Designing a minibinder against an ArsR family regulator

An arginine stands on a helix at this binding site, offering a binder both a positive charge to pair with and a long hydrocarbon stem to lean against. The target is an ArsR family transcriptional regulator from a Candidatus Aminicenantes bacterium, and the binder is a helical protein of 92 residues. All structures and binding outcomes here come from computation, not measurement.

Target sequence: MAMKERVPRAQVVKIARKLKALSHPERLRIVLELMKKECCVGELQKCVALSQPHVSQSLRILKQAGIVAGRRVERRICYRVKDPETEGMIKLLFEKGKGVGKKRGRK

Starting binder: GMSLKEEFESIRRDLKKFVKTGDSGDAMKEAKRVIRDLRKYVKNNDDDDVDDAFNVANHLEEFRKSKGDKKKMLKLAKDIAQFLSLIIKDLN

Here is the predicted structure of the unmutated complex.
């Protein structure tokens, strides 16, 4: 008989913090861009129509939630998604919503 | 000299003053000084605050380069001040 494992309280809190960090449309959009490739603040600004300080603020929130990691490259910081749980969740939500695997016919 | 927190508080005050009054003179002078100090901090340290110092310095450079474009200066000042408020909260 396999026993169901109870989810630890710490894990529930950790996942809730990730969900809270992702619940803002601007931060979600930034994560979508970072899933395509590693980006610096200036590159993200062009994609999400926010000022660079606003992008930095969003990245800081995502970093504190463990979703992204920064890497210093010369005079820039470049970011990537480092959290497999977030990647999996985003793929599920956005690939299913796009009708993955189906071609649209005329109605 | 000034601590990282004191540096951030000083420039945030001057940026907020610019947003309120439209007079950027103090903010421009303070930004120049703070950029210099933050670049020195980044060069001499390898802690978690280095990324904040690095990003703030870059944004203040952008603010100074926007001189002559009041709409852009105001937007940057508001957004940098907001970013600084988040950072300062964590330094307490």
């Amino acid at each position: 008989m396999a026993m169901k494992e109870r989810v630890p309280r710490a894990q529930v809190v950790k996942i809730a913090r990730k969900l809270k960090a992702l619940s803002h449309p601007e931060r979600l959009r930034i994560v979508l861009e970072l899933m395509k490739k590693e980006c610096c603040v200036g590159e993200l600004q062009k994609c999400v129509a926010l000022s660079q300080p606003h992008v930095s603020q969003s990245l800081r929130i995502l970093k504190q939630a463990g979703i992204v990691a920064g890497r210093r490259v010369e005079r820039r910081i470049c970011y990537r998604v480092k959290d497999p749980e977030t990647e999996g969740m985003i793929k599920l939500l956005f690939e299913k919503g796009k009708g993955v695997g189906k071609k649209r016919g005329r109605k | 000299g000034m601590s990282l927190k004191e540096e951030f508080e000083s420039i945030r005050r001057d940026l907020k003053k610019f947003v309120k009054t439209g007079d950027s003179g103090d903010a421009m002078k303070e930004a120049k000084r703070v950029i210099r100090d933050l670049r020195k901090y980044v060069k001499n340290n390898d802690d978690d605050d280095v990324d904040d110092a690095f990003n703030v310095a870059n944004h203040l450079e952008e603010f100074r380069k926007s001189k002559g474009d009041k709409k852009k200066m105001l937007k940057l000042a508001k957004d940098i001040a907001q970013f600084l408020s988040l950072i300062i909260k964590d330094l307490n």

The arginine is the target's R60, and its helix also carries P53, S56, Q57 and K63. The binder lays helices 3 and 4 against this surface, with helix 3 also reaching the target's strand residues R72, I77 and Y79. Each variant is compared with the parent sequence, meaning the best design so far. Edits are always to the binder.

1. I80Y and I87G alter helix 4, where I80 rests on the target's P53 and I87 on its R60. Predicted affinity after these edits is greatly reduced, and the variant finds no reliable placement on the target. Tyrosine may crowd the proline, while glycine removes a contact and tends to loosen a helix. Either could be responsible.

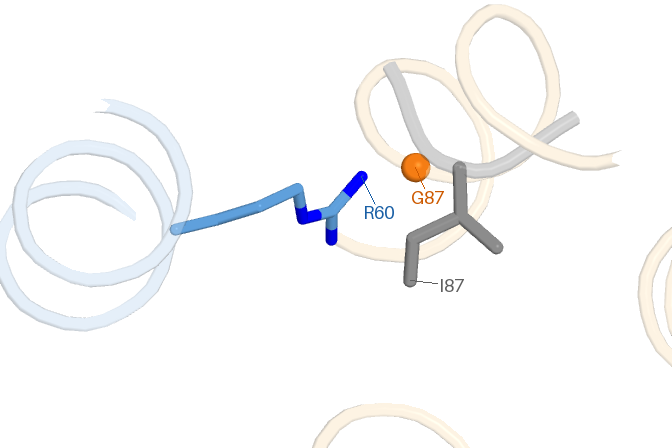
I87G near the target's R60, with the old side chain gray, the new one orange and target residues blue. Here and below, any dashes link polar atoms that lie close in one sampled model; the text follows the consensus of the predictions, so the two can differ.

2. D51F and D52W make two acids on helix 3 aromatic. D51 forms salt bridges with the target's K63 and R72 and touches I77, while D52 pairs with R60. Predicted affinity goes down sharply, and the modelled complex becomes uncertain. Trading negative charges for bulky rings probably suits this basic surface poorly.

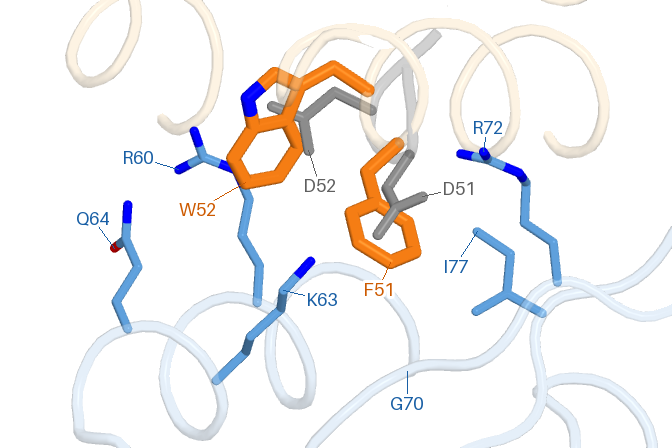
D51F and D52W laid onto the parent's pose, with the target's R60, K63, Q64, G70, R72 and I77.

3. D90E lengthens an acid on helix 4 that has a salt bridge to the target's R60 and a hydrogen bond to its Q64. Were the binder to take on this edit, the expected result would be a loss of binding. Glutamate keeps both interactions, and the binder's L86 gains contact with R60, so the contacts do not explain the loss.

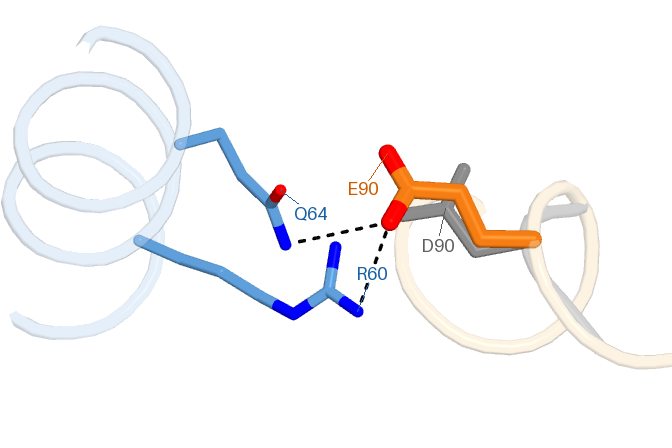
D90E with the target's R60 and Q64.

4. F83L replaces a ring on helix 4 that lies across the target's S56, Q57 and R60. Next to the parent sequence, this variant is predicted to bind worse. Leucine still meets S56 and Q57 but misses R60, and the binder's Q82 loses touch with Q57. Hydrophobicity alone seems insufficient without the ring's breadth.

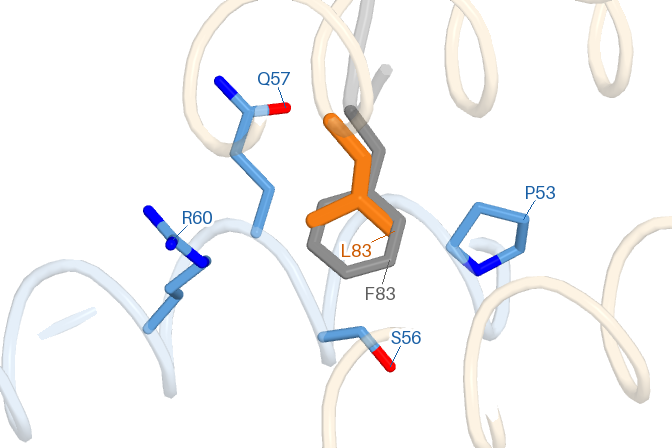
F83L with the target's P53, S56, Q57 and R60.

5. H59Y changes a histidine on helix 3 that sits against the target's Q52, P53 and S56 and hydrogen bonds to the serine. Modelled affinity after the edit is much reduced, and no dependable binding arrangement emerges. The longer ring may be too large for this spot.

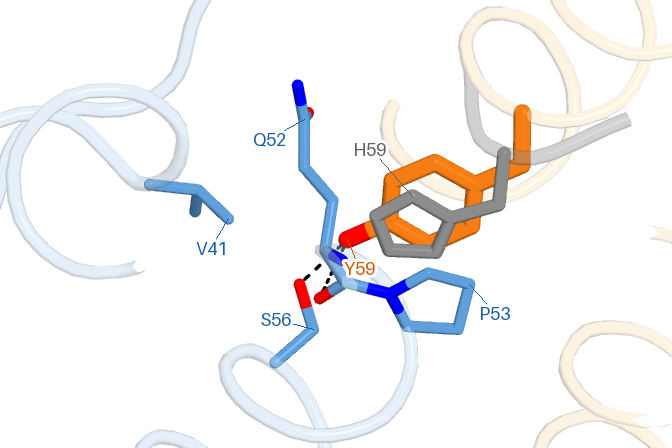
H59Y with the target's V41, Q52, P53 and S56.

6. F83H puts imidazole in place of the phenyl ring covering the target's S56, Q57 and R60. Predicted affinity falls steeply, and the binder's position is left in doubt. Histidine is aromatic but smaller and more polar, so it probably makes a poor cover for this patch.

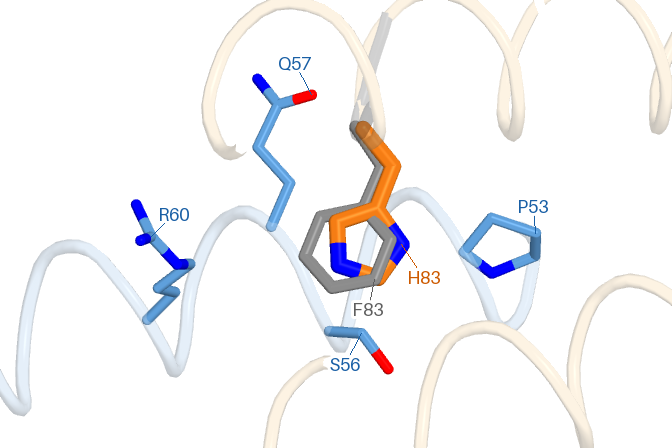
F83H laid onto the parent's pose, with the target's P53, S56, Q57 and R60.

7. I87K exchanges the isoleucine against the target's R60 for lysine. Were the binder to adopt it, a large loss of binding would be expected, with no trustworthy docked structure. A positive charge beside arginine is probably repulsive, and like the earlier glycine, lysine gives up a branched hydrophobic contact.

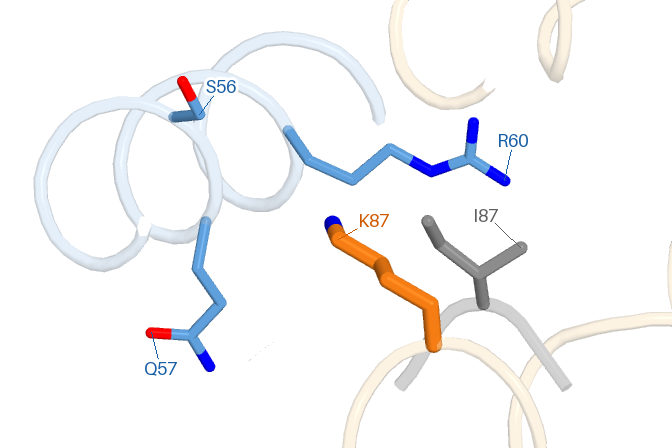
I87K with the target's S56, Q57 and R60.

8. D79E extends an aspartate on helix 4 that hydrogen bonds to the target's loop residue S51 and touches its P53. Compared with the parent sequence, the variant is computed to bind worse. Both contacts survive and offer no explanation, though a longer side chain may lose more freedom in making the same bond.

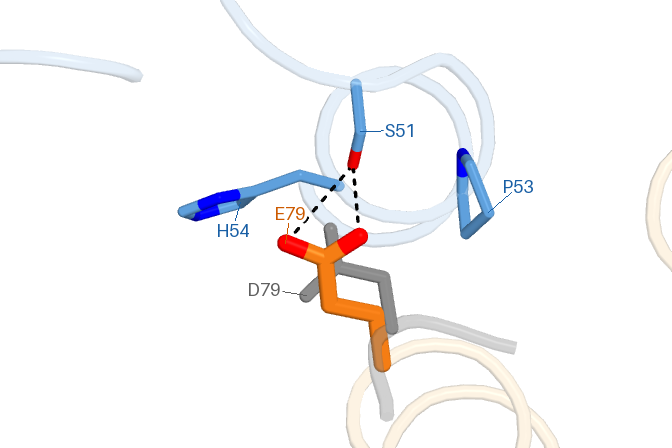
D79E with the target's S51, P53 and H54.

9. V50A trims a valine on helix 3 that leans on the target's R72. Predicted affinity after V50A is improved, and the edit enters the parent sequence. Alanine only grazes R72, but the binder's D48 gains a salt bridge to the target's K63, and its L86 now meets R60. The smaller side chain may let the binder settle more favorably, and alanine also suits a helix better than valine does.

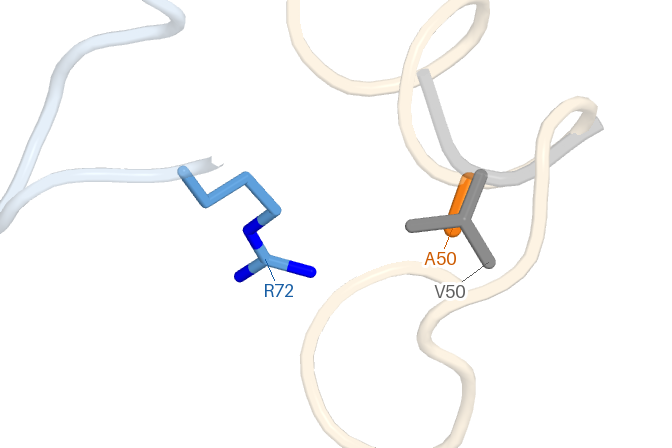
V50A with the target's R72.

10. F83G removes the side chain that spans the target's S56, Q57 and R60. Predicted affinity drops a long way, and the model cannot place the binder with confidence. Glycine presumably leaves a hollow in the interface and may weaken helix 4 as well.

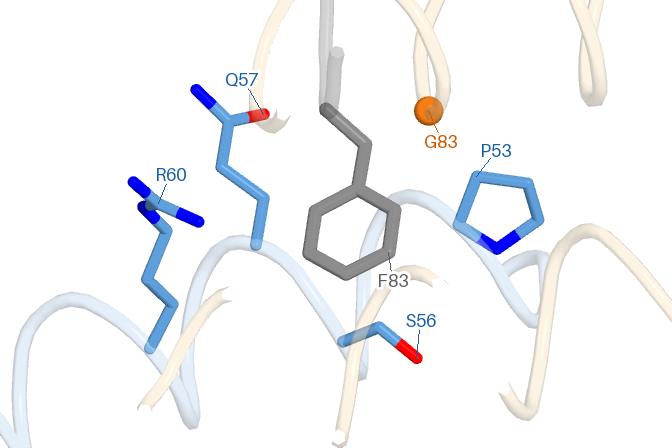
F83G with the target's P53, S56, Q57 and R60.

11. D48Q and D79F replace two acids. D48, on helix 3, pairs with the target's K63, and D79 bonds to its S51 beside P53. Were the binder to take on both, the predicted result would be a severe loss of binding and an unresolved binding mode. Glutamine cannot form the salt bridge, nor phenylalanine the side-chain hydrogen bond, but their effects cannot be separated.

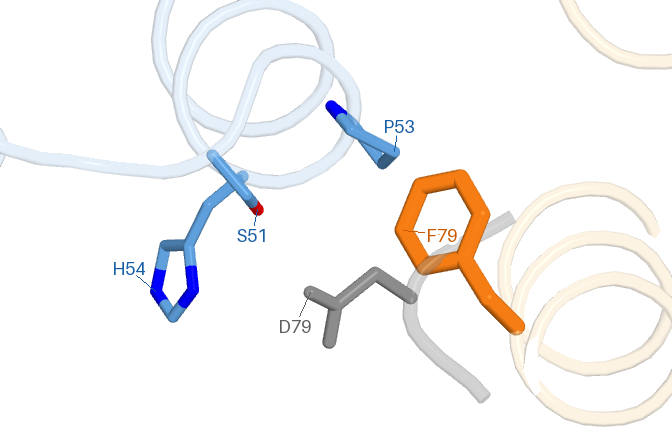
D79F with the target's S51, P53 and H54.

12. D52E and F83W enlarge two residues that meet the target's R60: the salt-bridging D52, and F83, which also covers S56 and Q57. Next to the parent sequence, the variant is predicted to bind far worse, with no convincing fit. Each edit keeps its chemical class, which suggests that space around the arginine is limited for at least one of them.

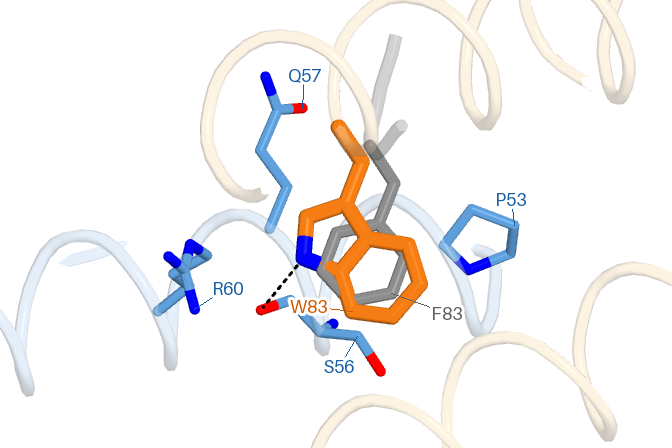
F83W with the target's P53, S56, Q57 and R60.

13. H59N and I80L flank the target's P53. H59 touches the target's Q52, P53 and S56 and bonds to the serine, while I80 touches the proline. Computed affinity after these edits is improved, and both are carried forward. N59 lets go of S56 but stays against Q52 and P53, and L80 keeps the proline contact. The binder's N55 now meets S56 and its N58 gains a backbone hydrogen bond with Q52, though L86 leaves R60. Helix 3 may seat more snugly, but neither edit can be credited alone.

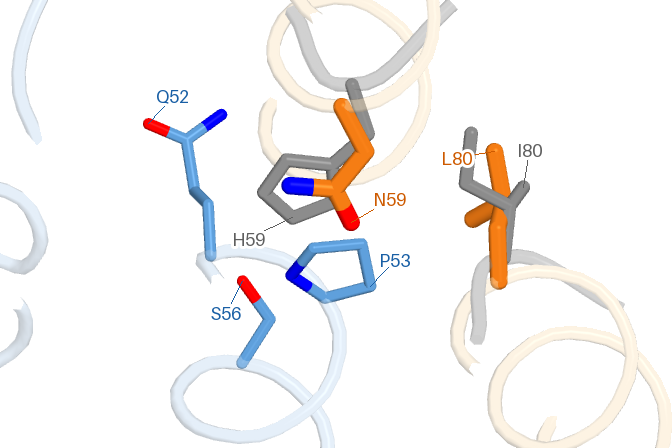
H59N and I80L with the target's Q52, P53 and S56.

14. N58Q and E62A lie on helix 3. N58 has the backbone hydrogen bond with the target's Q52, while E62 touches Q52 and bonds to the target's Q45. Predicted affinity stays about the same, so the parent sequence is retained. Q58 keeps the backbone bond, A62 loses Q45 and only brushes Q52, and the binder's N55 slips off S56. The lost contacts appear to matter little, unless the edits offset each other.

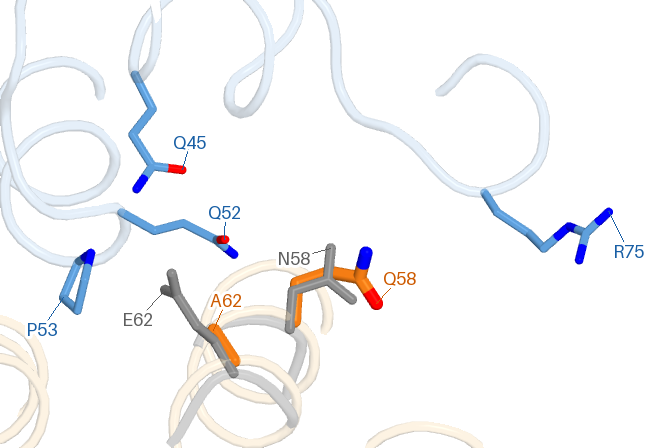
N58Q and E62A with the target's Q45, Q52, P53 and R75.

15. N59Y replaces the asparagine beside the target's Q52 and P53. Were the binder to take on this edit, a large loss of binding would be predicted. Tyrosine touches Q52, P53 and S56 and bonds to S56 and the Q52 backbone, while the binder's D90 gains contact with R60. However, the binder's N55 loses the target's S56 and Y79, and N58 loses its bond with Q52. As with H59Y, the ring seems too large, here making its own contacts at its neighbors' expense.

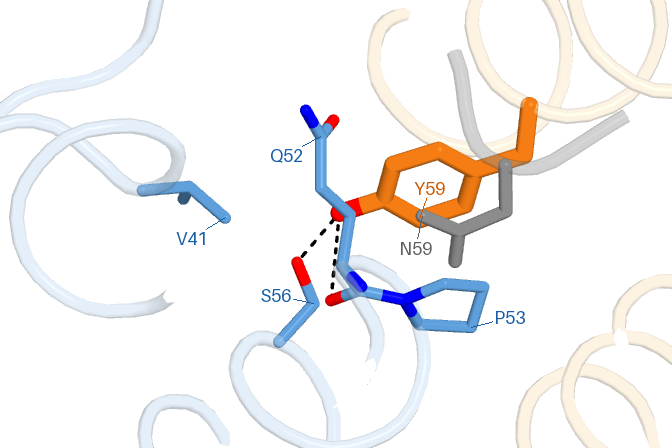
N59Y with the target's V41, Q52, P53 and S56.

16. R39A removes a positive charge on helix 2 that lies close to the target's R75. The variant is expected to bind about as well as the parent sequence and is not kept. Alanine makes no lasting target contact. Any repulsion was probably weak, since exposed arginines can bend away from one another.

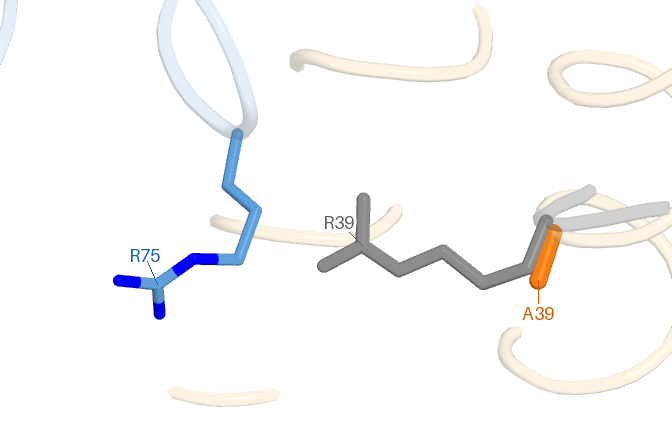
R39A with the target's R75.

17. D51E lengthens the acid on helix 3 that pairs with the target's K63 and R72 and touches its I77. Predicted affinity after D51E is improved, and the edit joins the parent sequence. Glutamate gives up the R72 salt bridge but keeps the one to K63, lies along K63, I77 and Y79, and hydrogen bonds to Y79. The extra methylene apparently supplies useful reach toward the target's strand.

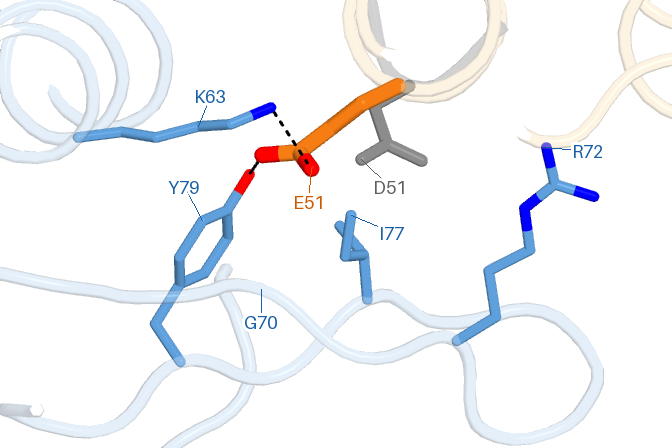
D51E with the target's K63, G70, R72, I77 and Y79.

18. D52A and L86Y change the acid paired with the target's R60 and the helix 4 leucine resting on its I61. Predicted affinity goes down greatly. A52 hardly reaches R60, while Y86 spreads over Q57, R60 and I61 and bonds to Q64. The binder's I87 loses R60, and its E62 loses the bond to the target's Q45. The missing salt bridge, crowding by tyrosine, or both could be the cause.

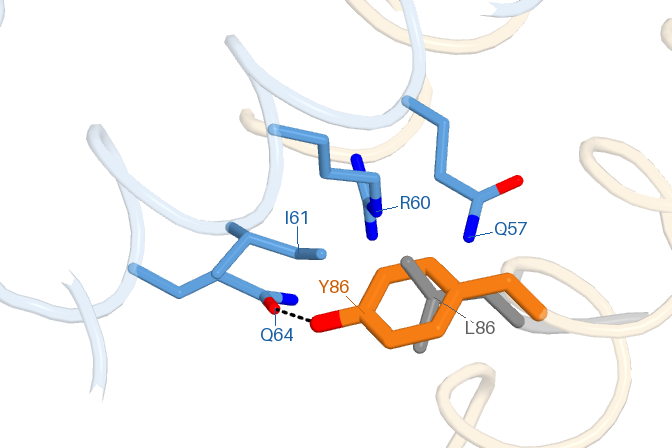
L86Y with the target's Q57, R60, I61 and Q64.

The best design comes from variant 17 and carries V50A, D51E, H59N and I80L. It is predicted to bind far better than the starting binder, with a confidently modelled interface.

Final binder: GMSLKEEFESIRRDLKKFVKTGDSGDAMKEAKRVIRDLRKYVKNNDDDDAEDAFNVANNLEEFRKSKGDKKKMLKLAKDLAQFLSLIIKDLN

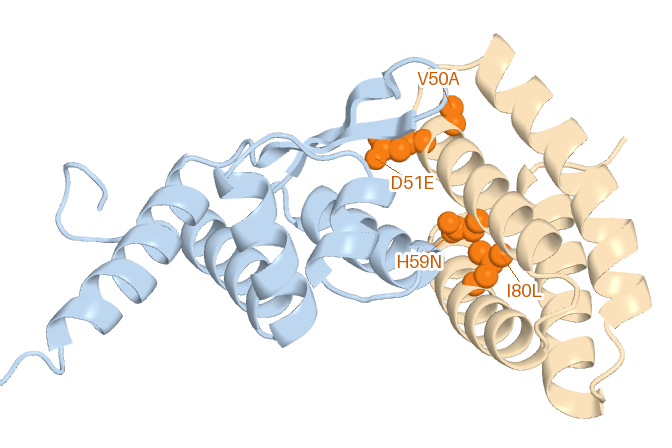
The final complex, with the target pale blue, the binder pale orange and side chains that differ from the start as orange spheres.

The predictions favor a binder that surrounds the target's R60 with both charge and hydrophobic surface: aspartates at binder positions 52 and 90, isoleucine at 87 and phenylalanine at 83. Leucine, histidine and glycine all fall short at 83. The evidence for D52, and for L86 against the target's I61, comes only from paired edits.

Around the target's P53, the favored set is a compact asparagine at binder position 59 together with leucine at 80, plus aspartate at 79 to bond with the target's S51. Toward the target's K63 and strands, the predictions prefer alanine at binder position 50 and glutamate at 51, with D48 and N55 supplying further polar contacts. Binder positions 39, 58 and 62 appear more tolerant.

The changes to avoid are tyrosine at 59, a positive charge at 87, and probably glycine or added bulk beside R60. Acid length needs choosing position by position, since glutamate is predicted to help at 51 and to hurt at 79 and 90.